Reading mutations in a nanobody against a Pyrobaculum protein

The target is a nucleotidyltransferase domain-containing protein from Pyrobaculum, possibly a single domain of it: MAIADALRSINWGRWDVEYVVLFGSAARGGAYEDVDLAVYFAGEPDLAAVAEIADAASKATGNPHVDVVVLNWDVPCALMEEIYTKGVLIYAKSRERYIDDLAKRLAICWDFEISYRKLHLLETALRAVKSRWQS

The starting nanobody, numbered sequentially rather than by an antibody scheme: QVQLQESGGGLVQAGGSLRLSCAASGTGFENYIYGWYRQAPGKQREWVAGIIPGSKPSYADFVKGRFTISRDNAKNTVFLQMNSLKPEDTAVYYCNRSPYYYISLTGPWGKGTQVTVSS

Structure prediction before any mutation:
């Protein structure tokens, strides 16, 4: 995938970044409209660093439409699920740490969803025919 | 849907000051990250300053100590106070915004306001 290769050519070590994930339409392989990146910083995220990353990605891909999600911030669970389950890993300082973060963060989001669904447990069981309500 | 309107640009001599405004329409003003960017002729757009809800402002190195970003939630307006202006600061200045968890170069962008600093 040409866009992922372009992004992997960036010197990510320039910033204190743990990992970078390409997500959204560009991750699904094809002509890219927007470049959507998710970045997890090792320390406190700095807006200047985020802006530099967006600029570097724009230059590397030739696409002026770059969005950078800062995973250290309060990211909605739906978006976090898309990033970790459908994203393409571009860079990881430690692949183990990326996998551990994925597991932990998704478990938190899915645990919240499970708790919410338990409030409807009896109704859901009675509506077995409607087992496709999740989506 | 969101519209951003920059204003406050103009011609100023080196060493002078200008205050840029970015008026935002829509709801939830206080829940967005706002940024100021600039683009000089023949150059790429570059980030100048940003402000996160509940956090202190952040600045590019080339403007640190000279520019101040602030927000007024009651007026749905973000400001950029530019002091000690240099000819190198000549550019069209744009504001944009994004949700509190990301930075976007895609938009929405305002129309921009021209700042010209003469020597």
């Amino acid at each position: 995938m040409a866009i992922a290769d372009a992004l992997r050519s960036i010197n990510w070590g320039r910033w204190d970044v743990e990992y970078v994930v390409l997500f959204g339409s560009a991750a699904r392989g094809g002509a890219y409209e927007d470049v959507d990146l998710a970045v997890y910083f090792a320390g406190e995220p700095d807006l200047a660093a985020v802006a530099e990353i967006a600029d570097a990605a724009s230059k590397a891909t030739g696409n002026p439409h770059v969005d950078v999600v800062v995973l250290n911030w309060d990211v909605p669970c739906a978006l976090m699920e898309e990033i970790y389950t459908k994203g393409v890993l571009i860079y990881a300082k430690s692949r183990e740490r990326y996998i551990d973060d994925l597991a932990k963060r998704l478990a938190i989001c899915w645990d919240f969803e499970i708790s919410y669904r338990k409030l409807h447990l009896l109704e859901t069981a009675l509506r077995a025919v409607k087992s496709r309500w999740q989506s | 849907q969101v519209q951003l309107q920059e204003s406050g640009g103009g011609l100023v001599q080196a060493g002078g000051s200008l205050r840029l405004s970015c008026a935002a329409s829509g709801t939830g003003f206080e829940n967005y990250i706002y940024g100021w960017y600039r683009q000089a002729p023949g150059k790429q757009r570059e980030w100048v300053a940003g402000i996160i809800p509940g956090s202190k402002p952040s600045y590019a190195d080339f403007v640190k100590g000279r520019f101040t970003i602030s927000r007024d939630n009651a007026k749905n307006t973000v400001f950029l106070q530019m002091n000690s202006l240099k000819p190198e600061d000549t550019a069209v200045y744009y504001c944009n915004r994004s949700p509190y968890y990301y930075i976007s170069l895609t938009g929405p962008w305002g129309k921009g306001t021209q700042v010209t600093v003469s020597s």

All structures and mutation effects here come from computational prediction, and none has been measured.

Problem 1. The binder's Gly50 in CDR2 grazes target Leu47. Its Tyr101 in CDR3 pairs backbones with target Val70 and rests against Val75, Pro76 and Leu79. What do Gly50 to Ala and Tyr101 to Phe do together?

Solution. The pair is predicted to be deleterious, so the starting design stays. Both positions keep their contacts, although binder Ser58 loses a hydrogen bond to target Asp46. The contacts do not reveal which mutation is responsible.

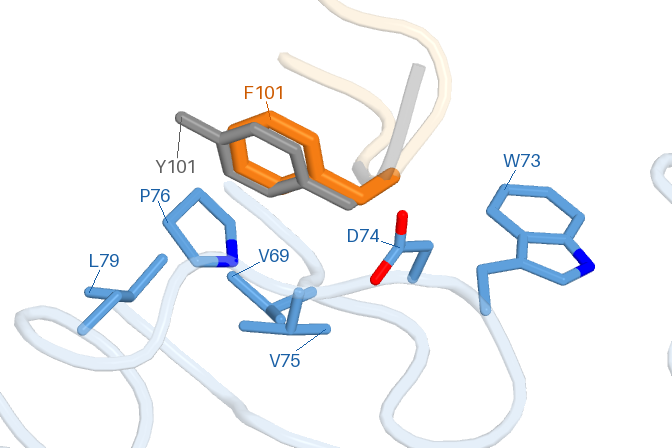
Tyr101 to Phe near target Val75, Pro76 and Leu79, with the old side chain gray, the new one orange and the target blue. In every panel, a dashed line is a polar contact in that particular model; a bond that most other predictions lack is treated as absent in the text.

Problem 2. Binder Ile103 touches target Leu47 and Val50 and pairs backbones with Val68, while binder Tyr101 covers the patch around target Pro76. How do Tyr101 to Lys and Ile103 to Tyr fare?

Solution. They are expected to hurt. Tyr103 adds contacts with target Ala51 and Ala54, and Lys101 forms a salt bridge with target Asp74. However, Lys101 gives up the hydrophobic patch and the backbone bond to target Val70, which probably outweighs these additions.

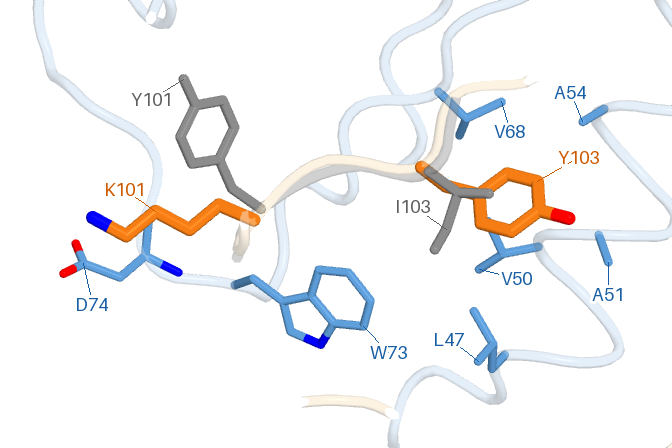
Ile103 to Tyr and Tyr101 to Lys, with target Val50, Ala54 and Asp74.

Problem 3. Binder Ser104 hydrogen-bonds to target Asp67. Its neighbor Leu105 lies against target Ala54 and Val66, pairing backbones with the latter. What follows from Ser104 to Glu and Leu105 to Ile?

Solution. The result is a predicted loss. Glu104 forfeits the hydrogen bond and brings a negative charge near target Asp67. Ile105 leaves target Ala54 and shifts its backbone bond to Asp67. Either charge repulsion or the altered branching could be the cause.

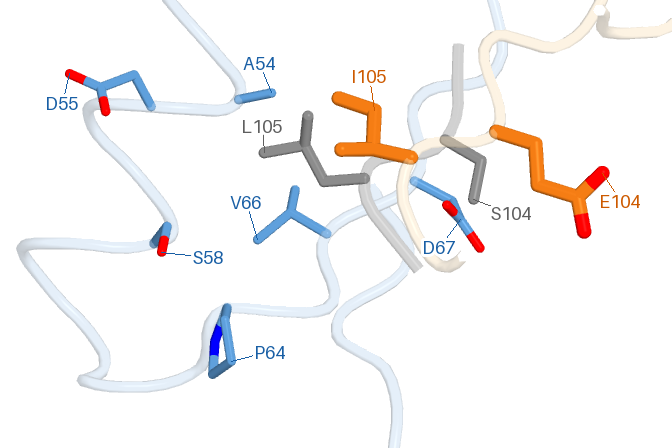
Leu105 to Ile and Ser104 to Glu, with target Ala54, Val66 and Asp67.

Problem 4. Binder Ile33 in CDR1 contacts target Trp73, and binder Ile103 meets the target helix at Leu47 and Val50. What is the effect of Ile33 to Leu with Ile103 to Gln?

Solution. It is predicted to be deleterious. Leu33 moves to target Leu47, while Gln103 loses that residue but keeps its other contacts. A polar amide may be a poor match for this nonpolar surface, though neither mutation is tested alone.

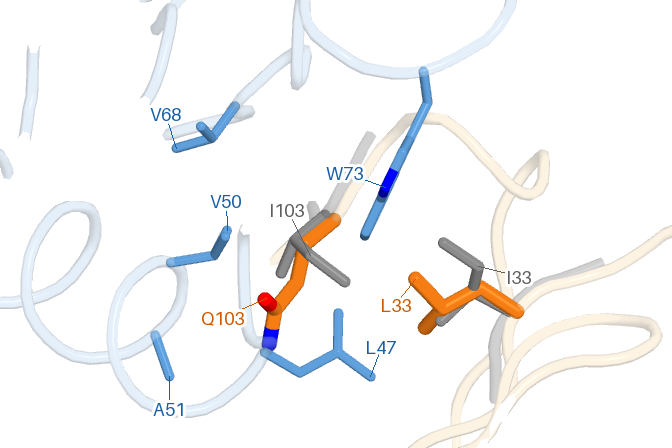
Ile103 to Gln and Ile33 to Leu, with target Leu47, Val50 and Trp73.

Problem 5. With binder Ile33 against target Trp73 and binder Tyr101 against target Val75, Pro76 and Leu79, what comes of Ile33 to Phe and Tyr101 to Val?

Solution. This trial is expected to hurt. Phe33 finds no lasting contact, and CDR3 rearranges: Val101 meets target Asp67, and binder Tyr102 pairs backbones with target Val68. The shift suggests that the ring at 101 helps hold the loop in register.

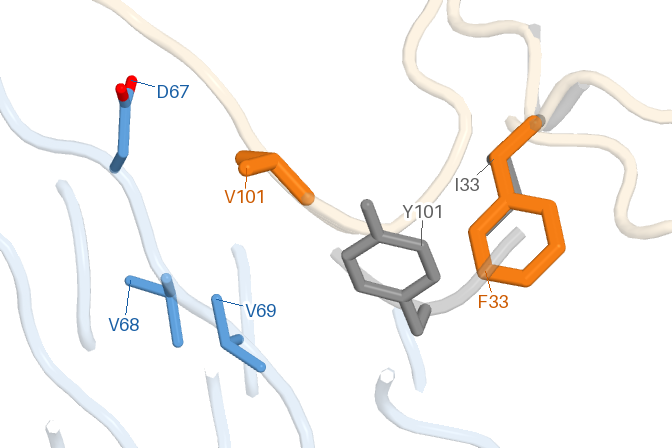
Tyr101 to Val and Ile33 to Phe, with the old binder laid onto the new pose beside target Asp67, Val68 and Val69.

Problem 6. Binder Ile52 in CDR2 touches both Leu47 and Trp73 of the target. Does Ile52 to Thr help or hurt?

Solution. It is predicted to be beneficial, and Thr52 enters the best design so far. Threonine keeps the contact with target Leu47 and releases Trp73. A smaller, more polar side chain may sit more comfortably here, but the contacts alone do not explain the gain.

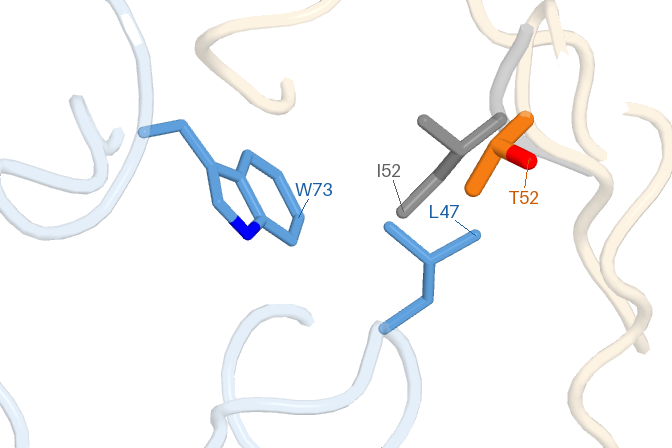
Ile52 to Thr beside target Leu47 and Trp73.

Problem 7. Binder Ser58 in CDR2 rests on target Leu47, and binder Ser104 hydrogen-bonds to target Asp67. What happens with Ser58 to Val and Ser104 to Asn?

Solution. A large predicted loss follows. The binder can no longer be placed reliably, so its new contacts are unknown. Both mutations enlarge a serine at the interface, making crowding one possible explanation.

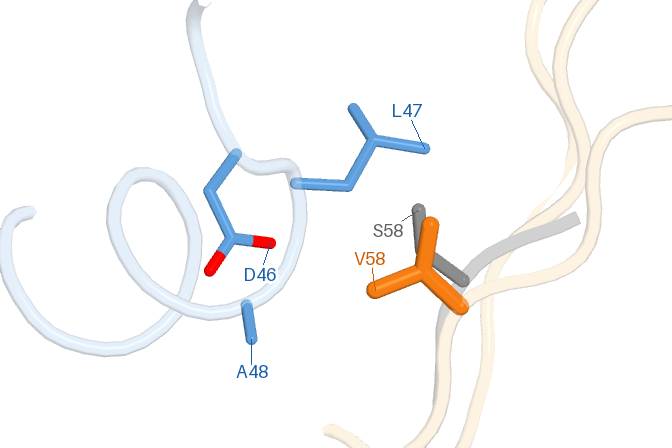
Binder Ser58 to Val, with target Asp46, Leu47 and Ala48.

Problem 8. Binder Tyr101 covers target Val75, Pro76 and Leu79, and the hydroxyl of binder Ser104 engages target Asp67. How does the design respond to Tyr101 to Glu and Ser104 to Gly?

Solution. The pair is expected to hurt badly. Glu101 keeps the backbone bond to target Val70 but loses the side-chain packing, and Gly104 has no hydroxyl to offer. Binder Leu105 also stops packing against target Val66. Backbone pairing seems insufficient without support from side chains.

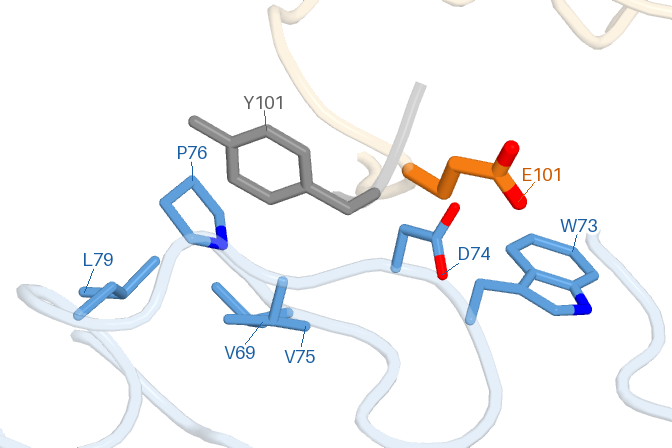
Tyr101 to Glu near target Asp74, Val75, Pro76 and Leu79.

Problem 9. In CDR3, binder Pro99 has no consistent target contact, while Tyr100 leans on target Asp74 and hydrogen-bonds to its backbone. What do Pro99 to Ala and Tyr100 to Ala bring?

Solution. They bring a predicted gain, and both are carried forward. Ala99 remains without a regular partner, and Ala100 only brushes target Trp73. The contacts do not account for the improvement; perhaps the loop settles more easily without the rigid proline or the bulky ring.

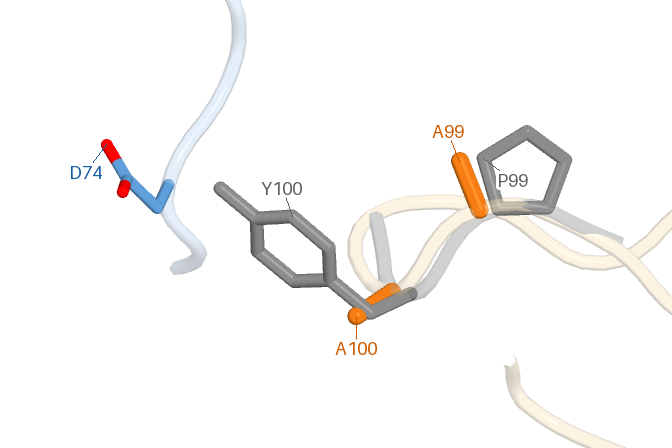
Tyr100 to Ala and Pro99 to Ala, with target Asp74.

Problem 10. Binder Thr52 and Ser58 both touch target Leu47. What is the result of Thr52 to Tyr and Ser58 to Ala?

Solution. Together they are predicted to be deleterious. Tyr52 touches target Leu47 and Trp73 and hydrogen-bonds to the backbone of Pro45 and Leu47, while Ala58 retains its contact. The added contacts may not repay the cost of fitting a large ring or removing the serine hydroxyl.

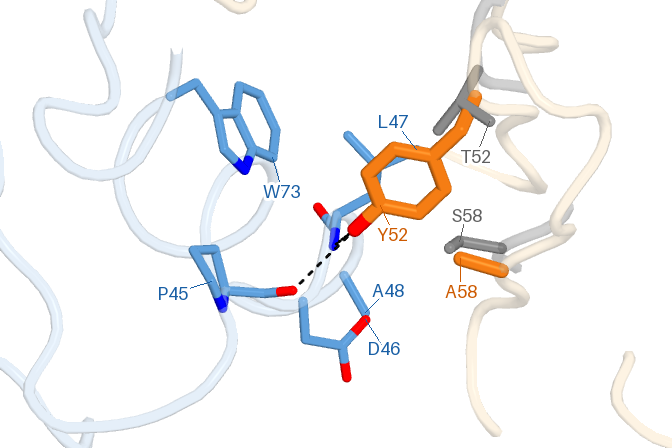
Binder Thr52 to Tyr and Ser58 to Ala, with target Pro45, Leu47 and Trp73.

Problem 11. Binder Ser58 adjoins target Leu47, and binder Tyr101 now spans target Asp74, Val75, Pro76 and Leu79. How do Ser58 to Leu and Tyr101 to Val compare with the best design so far?

Solution. The predicted loss is large, and no dependable binding arrangement emerges. Extra bulk at 58 and a missing ring at 101 have each accompanied earlier losses, so both may contribute.

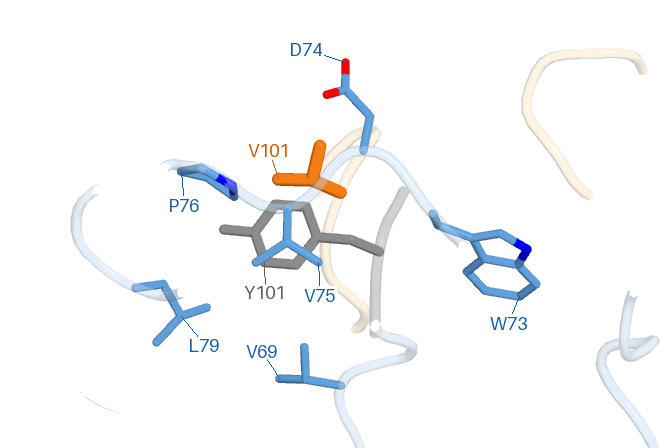
Tyr101 to Val, with the variant laid onto the earlier design's pose near target Val75, Pro76 and Leu79.

Problem 12. In the best design so far, binder Ile33 lies against target Leu47. Does Ile33 to Val, which removes a single carbon, matter?

Solution. It is expected to hurt. Val33 still reaches target Leu47, so no lost partner explains the result. The shorter side chain may simply fill the space less well.

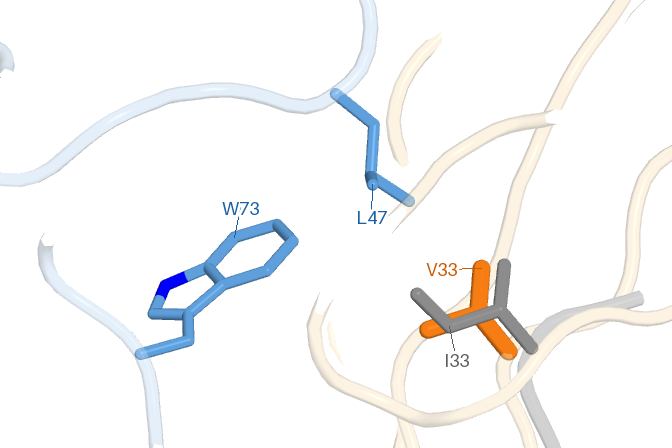
Ile33 to Val beside target Leu47 and Trp73.

Problem 13. Binder Tyr102 lies over target Asp67 and Val69. Binder Thr106 touches target His65 and hydrogen-bonds to Asp67. What do Tyr102 to Gln and Thr106 to Lys do?

Solution. They are expected to help, and both join the best design so far. Gln102 keeps the tyrosine's partners. Lys106 still touches target His65 and forms salt bridges with Asp34, Asp36 and Asp67. Matching this acidic cluster with a positive charge is a plausible reason, but the trial does not separate the two mutations.

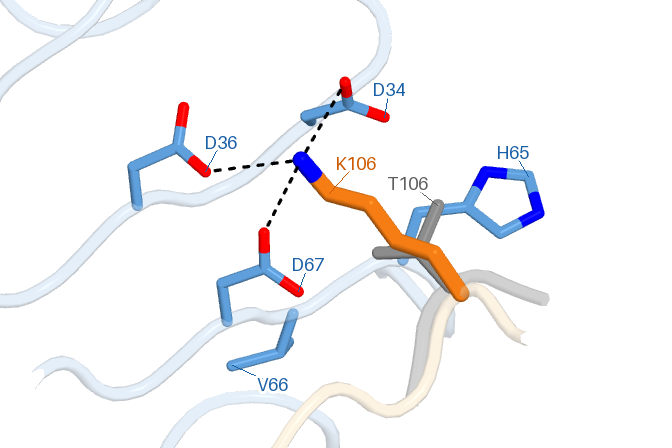
Thr106 to Lys among target Asp34, Asp36, His65 and Asp67.

Problem 14. Binder Tyr101 contacts target Val69, Val75, Pro76 and Leu79 and pairs backbones with Val70. What does Tyr101 to Phe do on its own?

Solution. It is predicted to be neutral, and Tyr101 is retained. Phe101 keeps everything except the contact with target Val69, so the hydroxyl appears dispensable. This points toward Gly50 to Ala as the liability in the first trial, although the surrounding sequence has since changed.

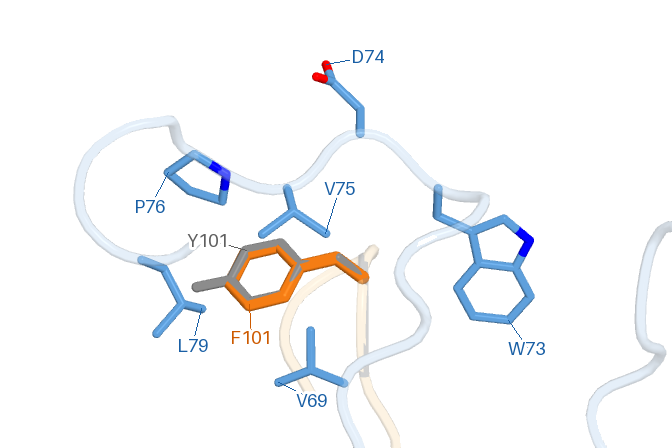
Tyr101 to Phe, with target Val69, Val75, Pro76 and Leu79.

Problem 15. Binder Leu105 sits against target Ala54 and Val66, and binder Lys106 bridges to the target's aspartate cluster. What follows from Leu105 to Arg and Lys106 to Thr?

Solution. Little change is predicted, so Leu105 and Lys106 stay. Arg105 keeps target Ala54 and the backbone bond to Val66, while Thr106 trades the salt bridges for a hydrogen bond to target Asp67. Either arginine compensates, perhaps by preserving the loop's charge, or the bridges matter less than they appear to.

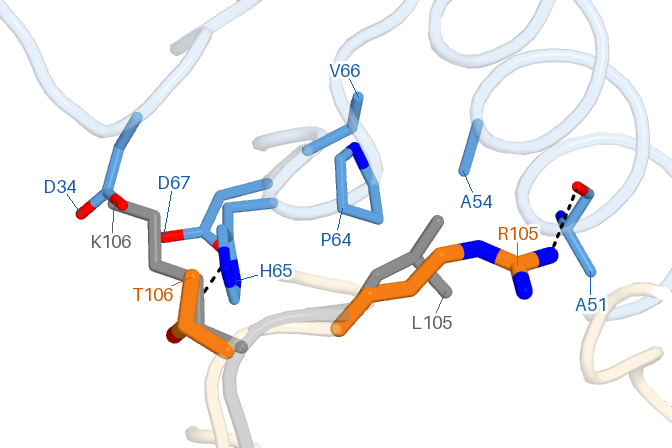
Leu105 to Arg and Lys106 to Thr, with target Asp34, Ala54, Val66 and Asp67.

Problem 16. Binder Ile33 still rests against target Leu47. How does Ile33 to Tyr fare?

Solution. It is predicted to be strongly deleterious. Tyr33 keeps that contact, and binder Ile103 even picks up target Leu47 and Ala51, so the contacts offer no clear cause. Since designs with Val, Leu and Phe here also lose ground, the site may favor isoleucine's particular shape.

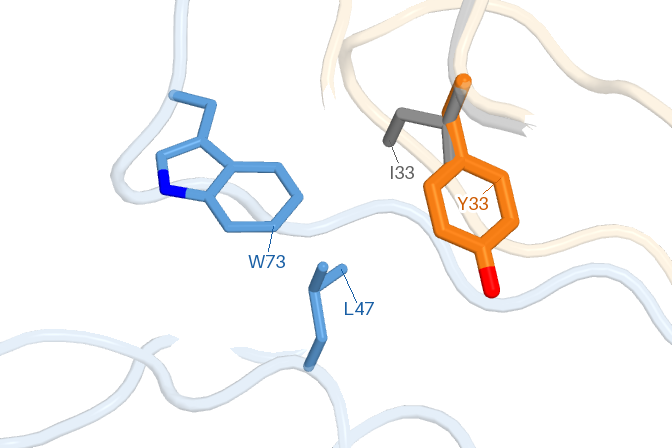
Ile33 to Tyr beside target Leu47 and Trp73.

Problem 17. Binder Ser58 touches target Leu47, while binder Leu105 meets target Ala54 and pairs backbones with Val66. What is the effect of Ser58 to Phe and Leu105 to Trp?

Solution. This is a large predicted loss. Phe58 contacts target Asp46 and Leu47. Trp105 swings to target Pro64 and His65, and its backbone bond moves to Asp67. Binder Thr52 also loses target Leu47, and binder Asp61 approaches the like-charged target Glu52. The large rings probably push the binder out of position.

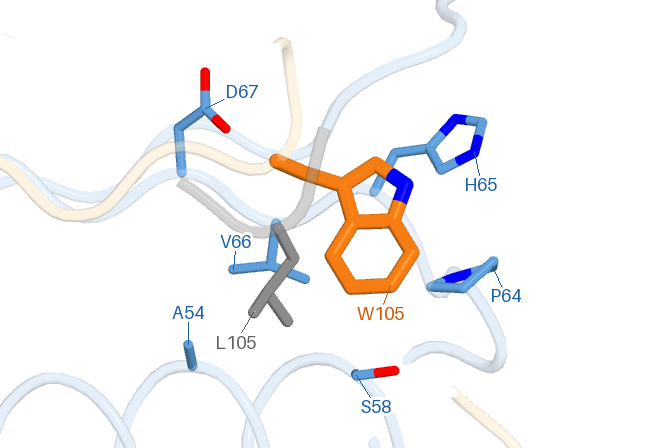
Leu105 to Trp, with target Ala54, Pro64, His65 and Val66.

Problem 18. Binder Ile51 in CDR2 only skims target Leu47, and binder Ser104 hydrogen-bonds to target Asp67. What comes of Ile51 to Thr and Ser104 to Gly?

Solution. The pair is expected to hurt and is not kept. Thr51 remains marginal, and Gly104 makes only glancing contact with target Val66 and Asp67. The missing hydrogen bond is a likely cause, though Thr51 could also disturb the nanobody's own packing.

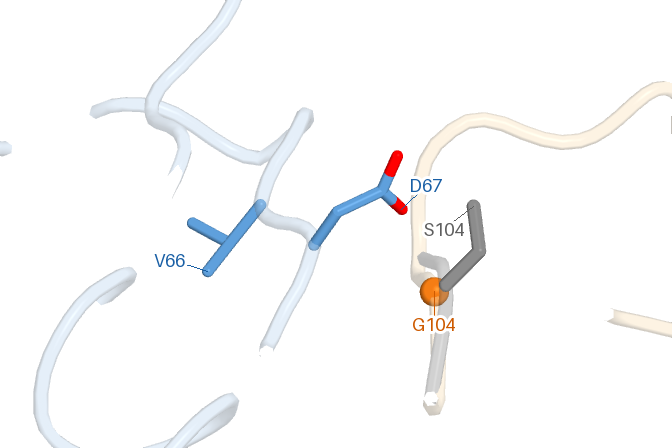
Ser104 to Gly beside target Val66 and Asp67.

The best design overall carries Ile52 to Thr, Pro99 to Ala, Tyr100 to Ala, Tyr102 to Gln and Thr106 to Lys. It shows a large predicted gain over the start and has a confidently modelled interface.

Its sequence is: QVQLQESGGGLVQAGGSLRLSCAASGTGFENYIYGWYRQAPGKQREWVAGITPGSKPSYADFVKGRFTISRDNAKNTVFLQMNSLKPEDTAVYYCNRSAAYQISLKGPWGKGTQVTVSS

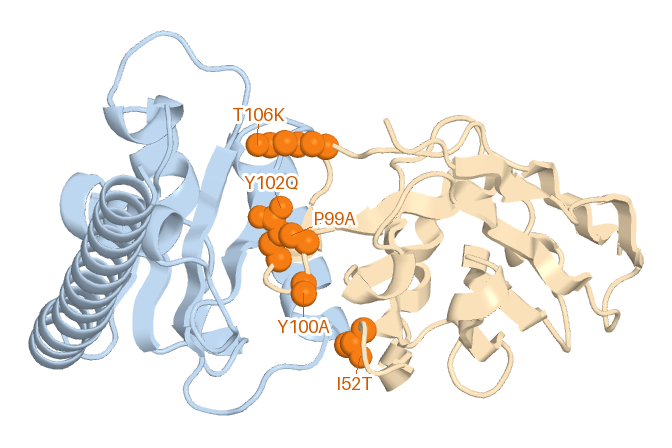
The final complex, with the target pale blue, the binder pale orange and the side chains that differ from the start as orange spheres.

The predictions favor a binder whose CDR3 runs along the target's strand, with binder positions 101, 103 and 105 pairing backbones with target Val70, Val68 and Val66. They favor Tyr or Phe at 101 over target Val75, Pro76 and Leu79, Ile at 103 against target Val50, and Ser at 104 for target Asp67. Leu at 105 suits target Ala54, and Lys at 106 complements the aspartate cluster, although Arg105 with Thr106 does about as well. Binder positions 100 and 102 need no aromatic ring.

Around target Leu47, where the binder's framework Trp47 also sits, the predictions favor Ile at 33 and compact residues nearby: Gly50, Thr52 and Ser58. They disfavor rings at 33 and, on the evidence of paired mutations only, bulk at 58, nonaromatic residues at 101, Tyr or Gln at 103, replacement of Ser104, and Ile or Trp at 105.